Interviewer: The target is a bacterial cyclic nucleotide-binding domain-containing protein.

Its sequence: MIKAGVLKDLDVFRAFSDVQLEGLSKIIKKRTFEKGALVYKRSYRADRIYLVTKGLVGLDKLEPGEKIGISVEHREKGELFGTACFMKPQEYTLTAVCQKDTEVVAIDADKLGELCKDDPDLGYKFMKEVAQIYFERYKAAKRQIHEMVRTPTVITALSG

The starting binder: NKKLLKLKKIILSKLMQFIIYFMKKYFSPYAKASKESRKKLIKLFKKVINSSEKSAKKNEKELRDFIKKNLDGIDVFADLLMDLVKEFDKNQ

Here is the predicted structure of the unmutated complex.
């Protein structure tokens, strides 16, 4: 069982009240994975958002059935992933691959929604954390574009 | 820079879709709103995202006025969208 105290220590939940963390702790499930295991697959129904509590997750554009993918993002302790459960279509857009032995907590999107209906402030705080993920994605992609312009050899390789 | 502008537009559109989906599923004031009000809000969000330097202030005011009259309680989501737009503009 995951205790609210474990959640409280994570930066993503810094602004959450003790009551809100207690509510979340009742709906989360702990999951453990060995290196190489998949948390979820691209194109599958997205019904959960995840948080890394230990280890490292790579997010790859690997299609179901493909052997090798290139990680486009990584998630470390304290970071959320699987936000496609809040999107249309409600399908994961990347495959989540454990890069080492990993622990996560899983939050069912429907159960989270029931909590948010009773506590709109919880919904706002959670949305703010998810929006920050997308802003960080923008900043990372911006750096990649700037690095390609500054490194002509890399740009040529990507063009080929 | 065309690549950066395209990237900004894509990410802001995804954030708008996320905010709208989240509000519809999890936030009663939006979920209980009329179909017409929800369509108008989406249109106003799009206007804000696509604002020029000259139109940004007008489009923000139009959005906030509409929310105040028709969808009281979702101001925080407009604040989030506006904060994100401002952050993208700083990082051009």
């Amino acid at each position: 069982m995951i205790k609210a105290g474990v959640l409280k220590d994570l930066d993503v939940f810094r602004a959450f009240s003790d009551v809100q963390l207690e509510g979340l702790s009742k709906i989360i499930k702990k999951r453990t994975f060995e290196k190489g295991a998949l948390v979820y697959k691209r194109s599958y129904r997205a019904d959960r958002i995840y948080l890394v509590t230990k280890g490292l997750v790579g997010l790859d554009k690997l299609e179901p059935g493909e052997k090798i993918g290139i990680s486009v993002e990584h998630r470390e302790k304290g970071e959320l992933f699987g936000t496609a459960c809040f999107m249309k279509p409600q399908e994961y857009t990347l495959t989540a691959v454990c890069q080492k032995d990993t622990e996560v907590v899983a939050i069912d999107a429907d159960k989270l929604g029931e909590l948010c209906k009773d506590d709109p402030d919880l919904g706002y705080k959670f949305m703010k954390e998810v929006a920050q993920i997308y802003f960080e994605r923008y900043k990372a992609a911006k750096r990649q574009i700037h690095e390609m312009v500054r490194t002509p050899t890399v740009i040529t390789a990507l063009s080929g | 820079n065309k690549k950066l502008l395209k990237l900004k537009k894509i990410i802001l559109s995804k954030l708008m879709q996320f905010i709208i989906y989240f509000m519809k599923k999890y936030f009663s004031p939006y979920a209980k709103a009329s179909k017409e009000s929800r369509k108008k809000l989406i249109k106003l969000f799009k206007k804000v995202i696509n604002s020029s330097e000259k139109s940004a202030k007008k489009n923000e005011k139009e959005l906030r006025d509409f929310i105040k009259k028709n969808l009281d309680g979702i101001d925080v989501f407009a604040d989030l969208l506006m904060d994100l737009v401002k952050e993208f503009d700083k990082n051009q």

Designer: Every structure and every effect on binding here is a computational prediction, not a measurement.

Interviewer: The first design has L4->F and E87->K. Binder L4 lies against target K142, I145 and H146, and E87 against target F135. Do the swaps undermine the starting design's predicted binding?

Designer: No, they build on it, and this becomes the incumbent. F4 keeps K142 and I145, while K87 stays on F135 and adds a hydrogen bond to target Q132. Lysine's reach may help, but the swaps share the credit.

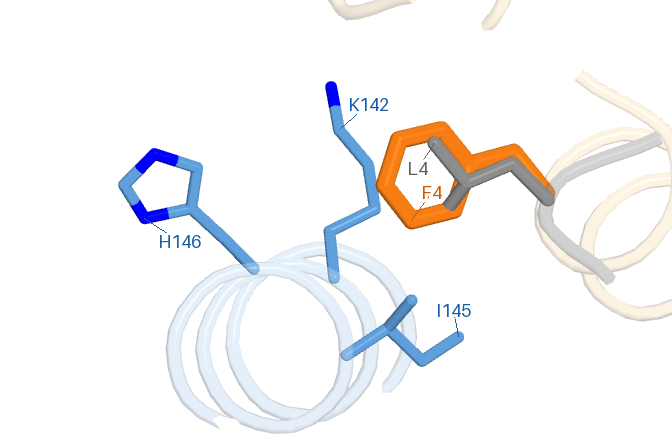
L4->F beside target K142, I145 and H146, with the old side chain gray, the new one orange and target residues blue. The close-ups each come from a single predicted structure, whose polar contacts are dashed; the discussion ignores those that don't recur across predictions.

Interviewer: Verdict on K3->D with Q92->S? K3 touches target I145, and Q92, at the binder's tail, grazes target Y138 and K142.

Designer: Neutral in the prediction, so the incumbent stays. D3 loses its contact and S92 remains peripheral, suggesting these ends contribute little.

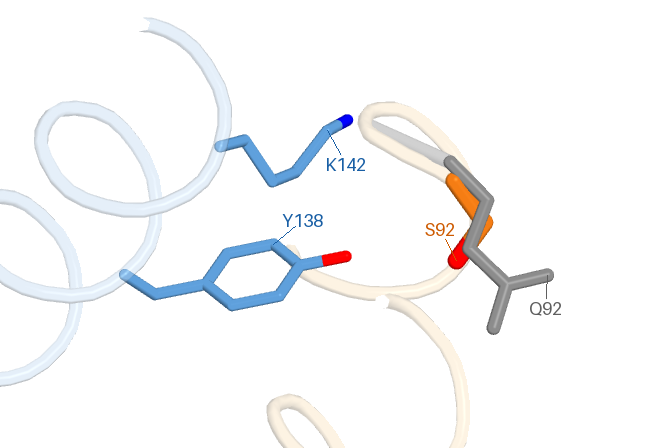
Q92->S near target Y138 and K142.

Interviewer: Loop residue N91 touches target F135, and its backbone hydrogen-bonds to target K142. Does N91->Y weaken or strengthen the predicted grip?

Designer: Neither, and it isn't kept. The ring spreads over target F135, Y138, K139 and K142, and binder Q92 gains a backbone hydrogen bond to K142. The extra contact brings no evident gain.

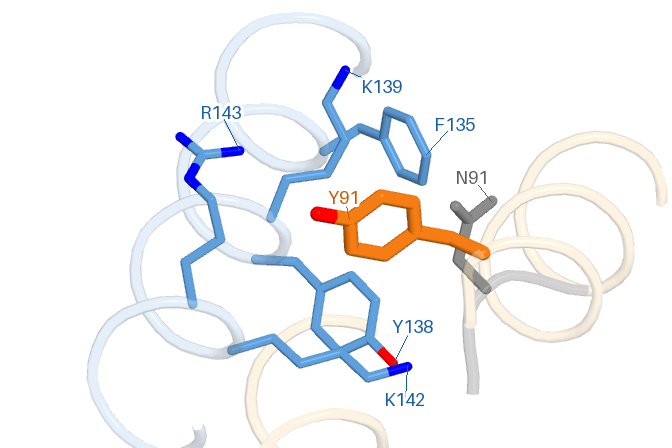
N91->Y among target F135, Y138, K139, K142 and R143.

Interviewer: Next come F4->R, K14->A and Y26->Q, all in helix 1. F4 rests on target K142 and I145, K14 brushes target M87 and Y134, and Y26 meets target G113 and hydrogen-bonds to the A109 backbone. Is this design predicted to bind worse than the incumbent?

Designer: Yes, far worse, with no dependable placement on the target. Losing either aromatic ring could be responsible, but the swaps can't be separated.

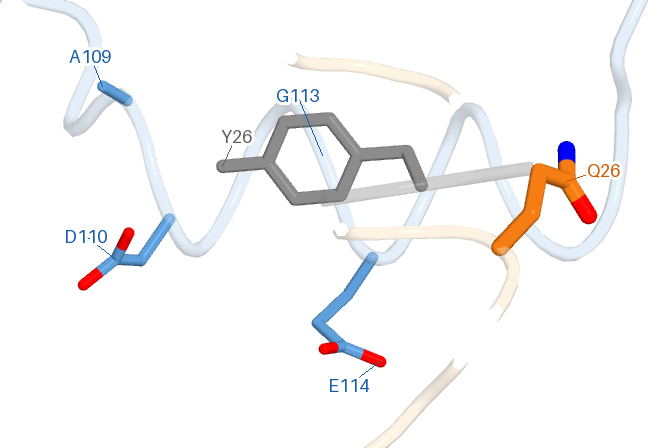
Y26->Q laid onto the earlier pose, near target A109, D110, G113 and E114.

Interviewer: Binder F22 sits among target F86, C116, G123 and M127. Does F22->T undermine the incumbent's modelled binding?

Designer: Yes, severely. The binding arrangement becomes uncertain. Threonine is small and partly polar, so it probably cannot fill the hydrophobic hollow that the ring occupies.

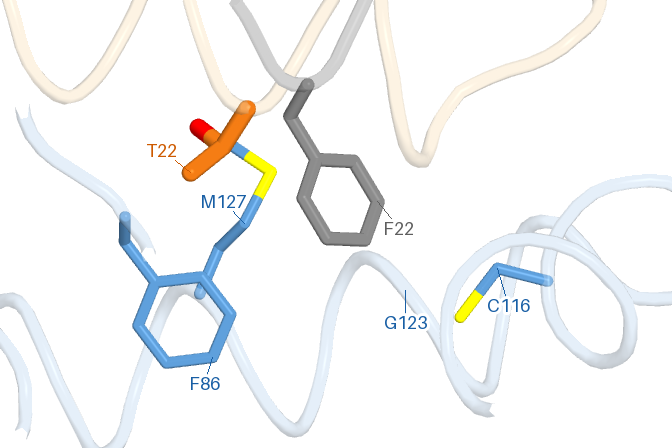
F22->T among target F86, C116, G123 and M127.

Interviewer: Verdict on Y26->L alone, changing the residue that meets target G113 and the A109 backbone?

Designer: Strongly detrimental, as computed, and again without a trustworthy pose. Hydrophobicity alone seems insufficient. Tyrosine offers a flat ring to lie over glycine and a hydroxyl for hydrogen bonding, and leucine has neither.

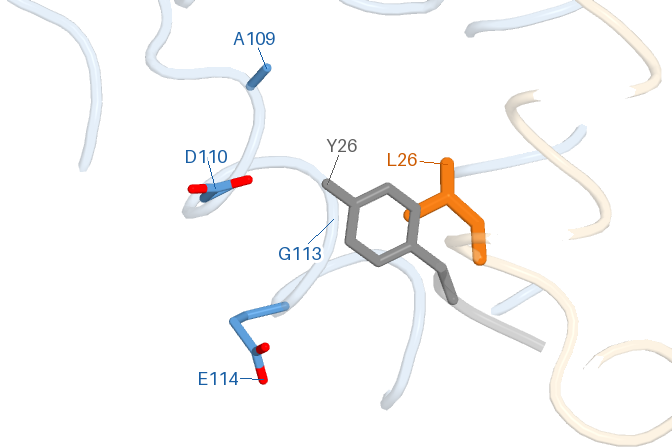
Y26->L laid onto the earlier pose, near target A109, D110, G113 and E114.

Interviewer: In helix 5, F77 touches target M127, L80 touches target Y124, M127 and K128, and K87 engages target Q132 and F135. Do F77->W, L80->Y and K87->L loosen or tighten the predicted grip?

Designer: They loosen it. W77 shifts to Y124, Y80 has no lasting contact, and L87 only skims F135, without the Q132 bond. Binder Y26 and Q92 gain contacts, but K3, L7 and Y21 lose some. The larger rings may fit poorly and displace the binder.

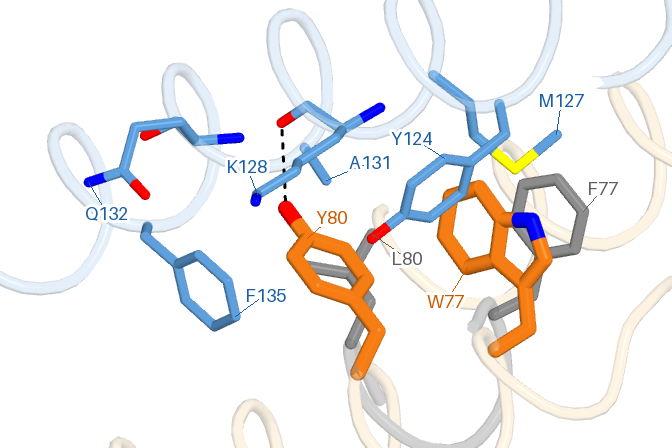
L80->Y and F77->W, with the old binder laid onto the new pose, near target Y124, M127, K128, Q132 and F135.

Interviewer: Now F18->L, I19->A and Y21->M. F18 contacts target F86, M87, M127 and V130, I19 grazes target M127, and Y21 touches target F86 and hydrogen-bonds to Q90. Is predicted binding worse?

Designer: Yes, much worse, and no convincing complex emerges. Trimming these neighbors together may remove too much contact around target F86, though no single swap can be blamed.

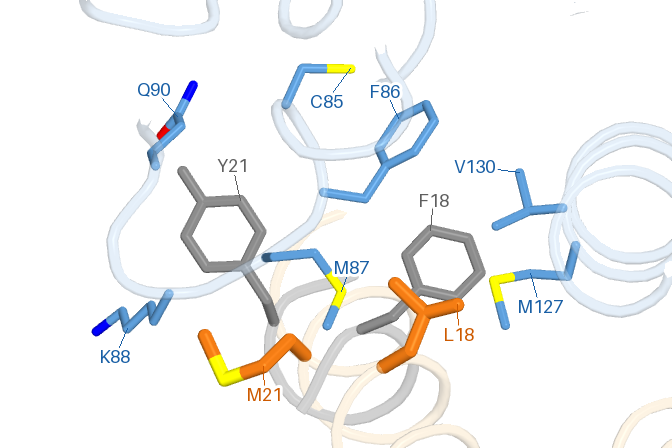
F18->L and Y21->M near target F86, M87, Q90, M127 and V130.

Interviewer: L7 lies on target Y138 and A141, and V76 on target Y124. Do L7->M and V76->T undermine the predicted interface?

Designer: Yes, badly, leaving the binder's position unresolved. Methionine is more flexible than leucine, and threonine adds a hydroxyl to a nonpolar contact. Either might matter, but the contacts don't explain so large a drop.

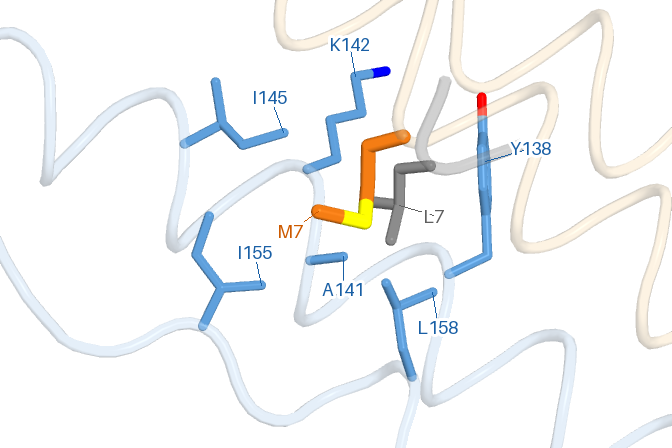
L7->M near target Y138, A141, K142 and I145.

Interviewer: Verdict on I11->Y? Binder I11 rests against target Y134 and Y138.

Designer: Predicted to be beneficial, and it becomes the incumbent. Y11 keeps Y138 and trades Y134 for target R137. A broad ring plausibly covers this surface better, since it can lie against both aromatic and arginine side chains.

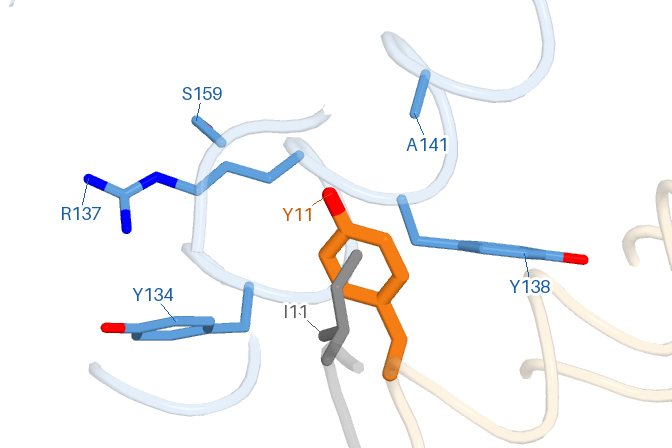
I11->Y beside target Y134, R137, Y138 and A141.

Interviewer: K8 touches target Y138, F88 sits on target F135 and Y138, and Q92 brushes target K142. Do K8->Y, F88->Y and Q92->E weaken or strengthen the computed grip?

Designer: They weaken it greatly, and no reliable pose remains. New bulk at binder position 8 or a hydroxyl at 88 might crowd Y138, but that is conjecture.

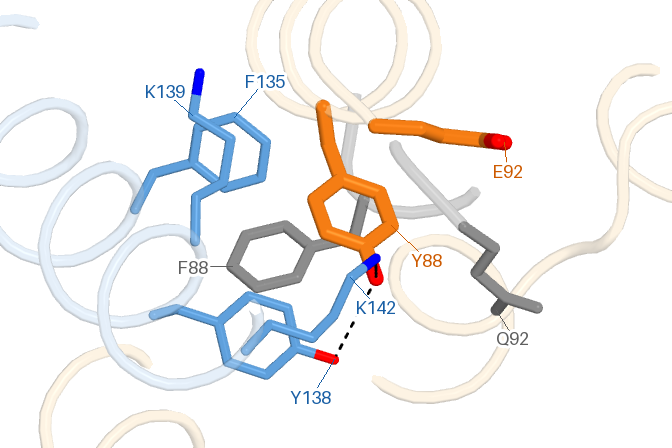
F88->Y and Q92->E near target F135, Y138, K139 and K142.

Interviewer: K14 now leans on target Y134, while A78 makes no consistent target contact. Is the design with K14->E and A78->L predicted to be worse?

Designer: Yes, it is worse. E14 still touches Y134, L78 stays off the target, and binder Y11 and F22 even gain target A141 and F126, respectively. The contacts don't account for the decline.

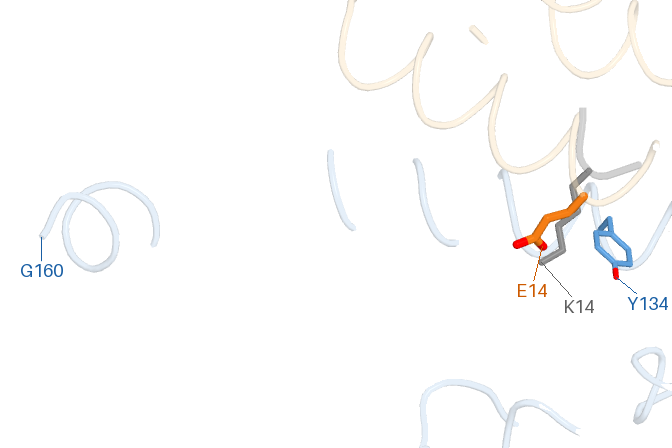
K14->E beside target Y134.

Interviewer: Does F4->Y, at the contact with target K142 and I145, undermine the incumbent?

Designer: No, it keeps pace in the prediction, and F4 stays. Tyrosine touches the same residues, so the ring presumably does the work and the hydroxyl adds little.

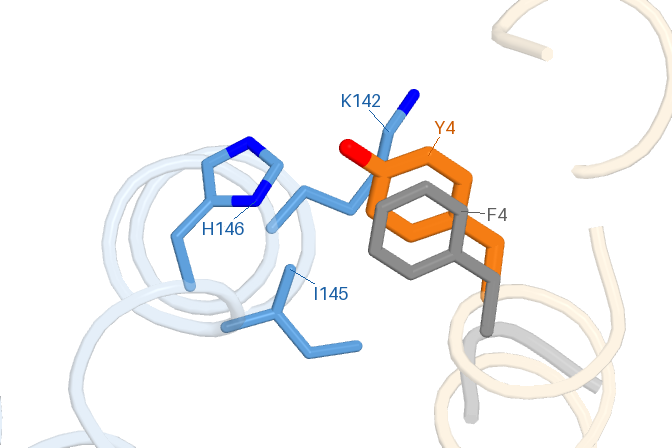
F4->Y beside target K142, I145 and H146.

Interviewer: Verdict on L7->I with L80->V? L7 contacts target Y138, A141 and K142, and L80 contacts target Y124, M127 and K128.

Designer: Computed to be detrimental. I7 keeps Y138 but exchanges the others for target I145, while V80 retains its partners. Both new side chains branch close to the backbone, which may suit these helical sites less well than leucine does.

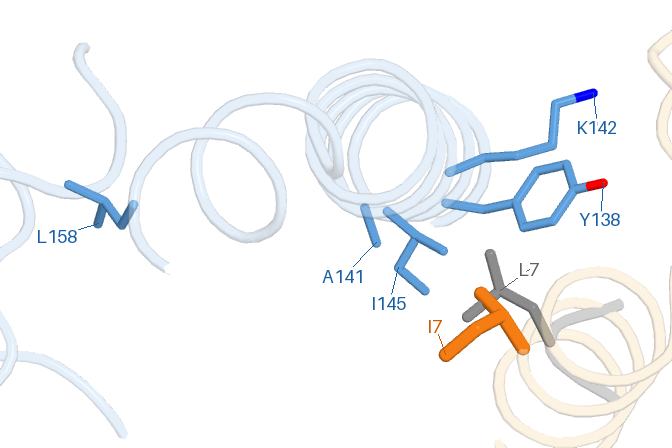
L7->I near target Y138, A141, K142 and I145.

Interviewer: Next are F18->N, F27->T and F77->Y. F18 lies among target F86, M87, M127 and V130, loop residue F27 touches target P120, and F77 touches target P120 and M127. Is the predicted grip weaker or stronger?

Designer: Stronger, and all these swaps enter the incumbent. N18 touches M87 and hydrogen-bonds to the F86 backbone. Y77 lies on target G123 and Y124 and bonds to the Y124 backbone. T27 just grazes target K117, and binder I19 leaves M127. The new hydrogen bonds may outweigh the lost hydrophobic contact. Position 18 evidently needn't be aromatic, at least in this combination.

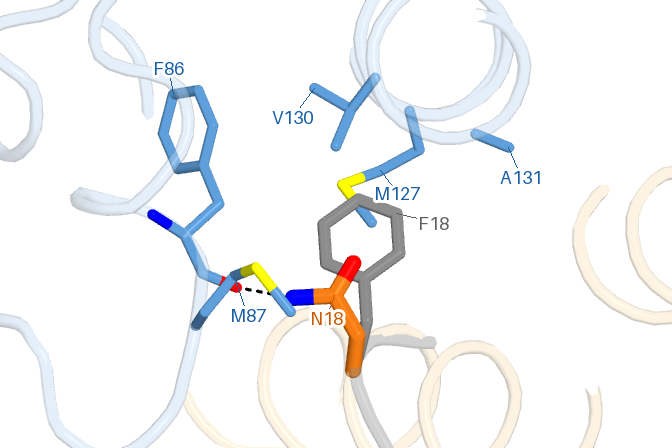
F18->N near target F86, M87, M127 and V130.

Interviewer: Consider F4->K, Y11->I and K87->E. F4 touches target K142 and I145, Y11 covers target R137, Y138, A141 and L158, and K87 engages target Q132 and F135. Is predicted binding worse?

Designer: Yes, far worse. K4 hydrogen-bonds to target H146 but loses I145, I11 keeps only Y138, and E87 loses the Q132 bond. Binder K25 also nears target R45, a like charge. Giving up the earlier gains at 11 and 87 probably contributes.

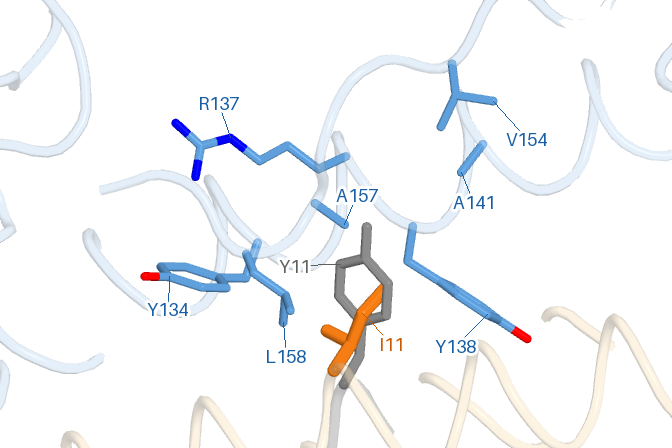
Y11->I near target R137, Y138, A141 and L158.

Interviewer: Now S13->T, L84->M and N91->Y. S13 has no regular target contact, L84 touches target A131, and N91 meets target F135, Y138 and K139 and hydrogen-bonds to K142. Do they undermine the incumbent's predicted binding?

Designer: No, they build on it and are carried forward. T13 stays off the target, M84 reaches F135 as well as A131, and Y91 lies on F135, K139 and K142. Binder K14 and N18 gain target Y134, while Y21 loses target F86 and M87. N91->Y alone was neutral earlier, so methionine's reach may matter, or the combination may.

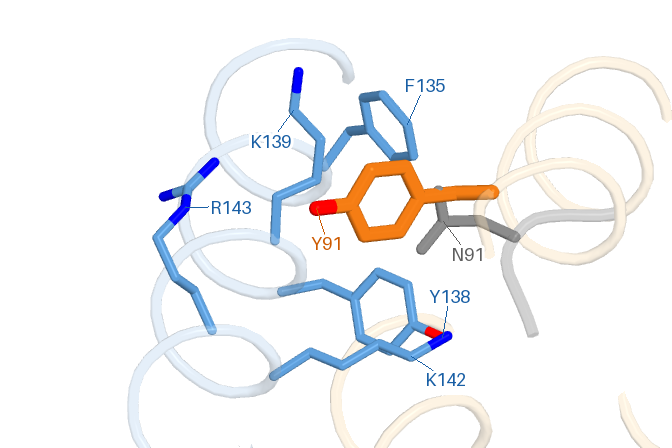
N91->Y among target F135, Y138, K139, K142 and R143.

Interviewer: Verdict on F22->T with Y26->K? F22 occupies the hollow formed by target F86, C116, G123 and M127. Y26 touches target F86 and G113, hydrogen-bonds to D110 and pairs backbones with K117.

Designer: Heavily detrimental in the prediction, with no credible docking. F22->T was already damaging alone, so lysine's share is unknown.

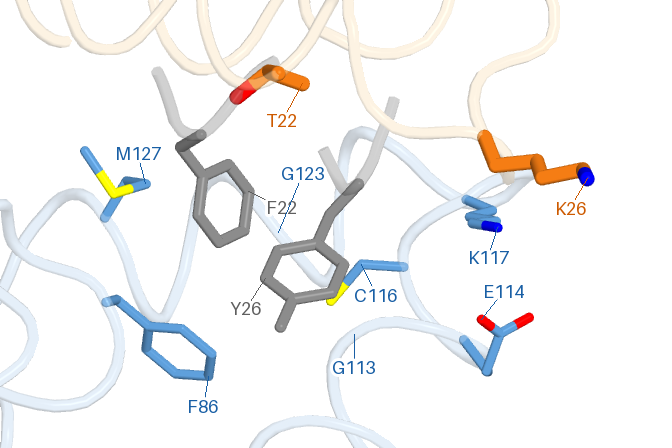
Y26->K and F22->T laid onto the earlier pose, near target F86, G113, C116, K117, G123 and M127.

Interviewer: Which design comes out best overall?

Designer: The one combining L4->F, I11->Y, S13->T, F18->N, F27->T, F77->Y, L84->M, E87->K and N91->Y. It is predicted to bind far better than the start, with a confidently modelled interface.

Its sequence: NKKFLKLKKIYLTKLMQNIIYFMKKYTSPYAKASKESRKKLIKLFKKVINSSEKSAKKNEKELRDFIKKNLDGIDVYADLLMDMVKKFDKYQ

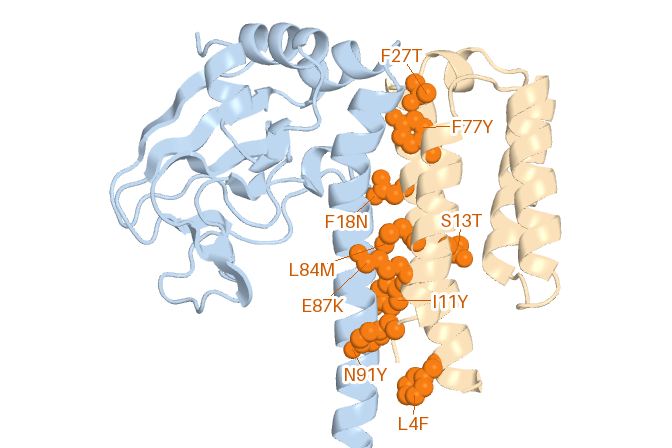
The final complex, with the target pale blue, the binder pale orange and side chains that differ from the start as orange spheres.

Interviewer: What does this target want from a binder?

Designer: The predictions favor a largely hydrophobic face on binder helices 1 and 5. The clearest evidence, from single swaps, supports phenylalanine at 22 against target F86 and M127, tyrosine at 26 over target G113, and tyrosine at 11 against target R137 and Y138. At 4, either phenylalanine or tyrosine suits target K142 and I145.

Grouped swaps give less certain support to leucine at 7 and 80, valine at 76, methionine at 84 and phenylalanine at 88. They also favor hydrogen bonding from binder N18 to the target F86 backbone, Y77 to the target Y124 backbone, and K87 to target Q132.

The predictions argue against shrinking 22 or removing the ring at 26 and, more tentatively, against enlarging 77 and 80 together or replacing the leucines at 7 and 80 with isoleucine and valine. Extra contact alone, as at 91, is no promise of stronger predicted binding.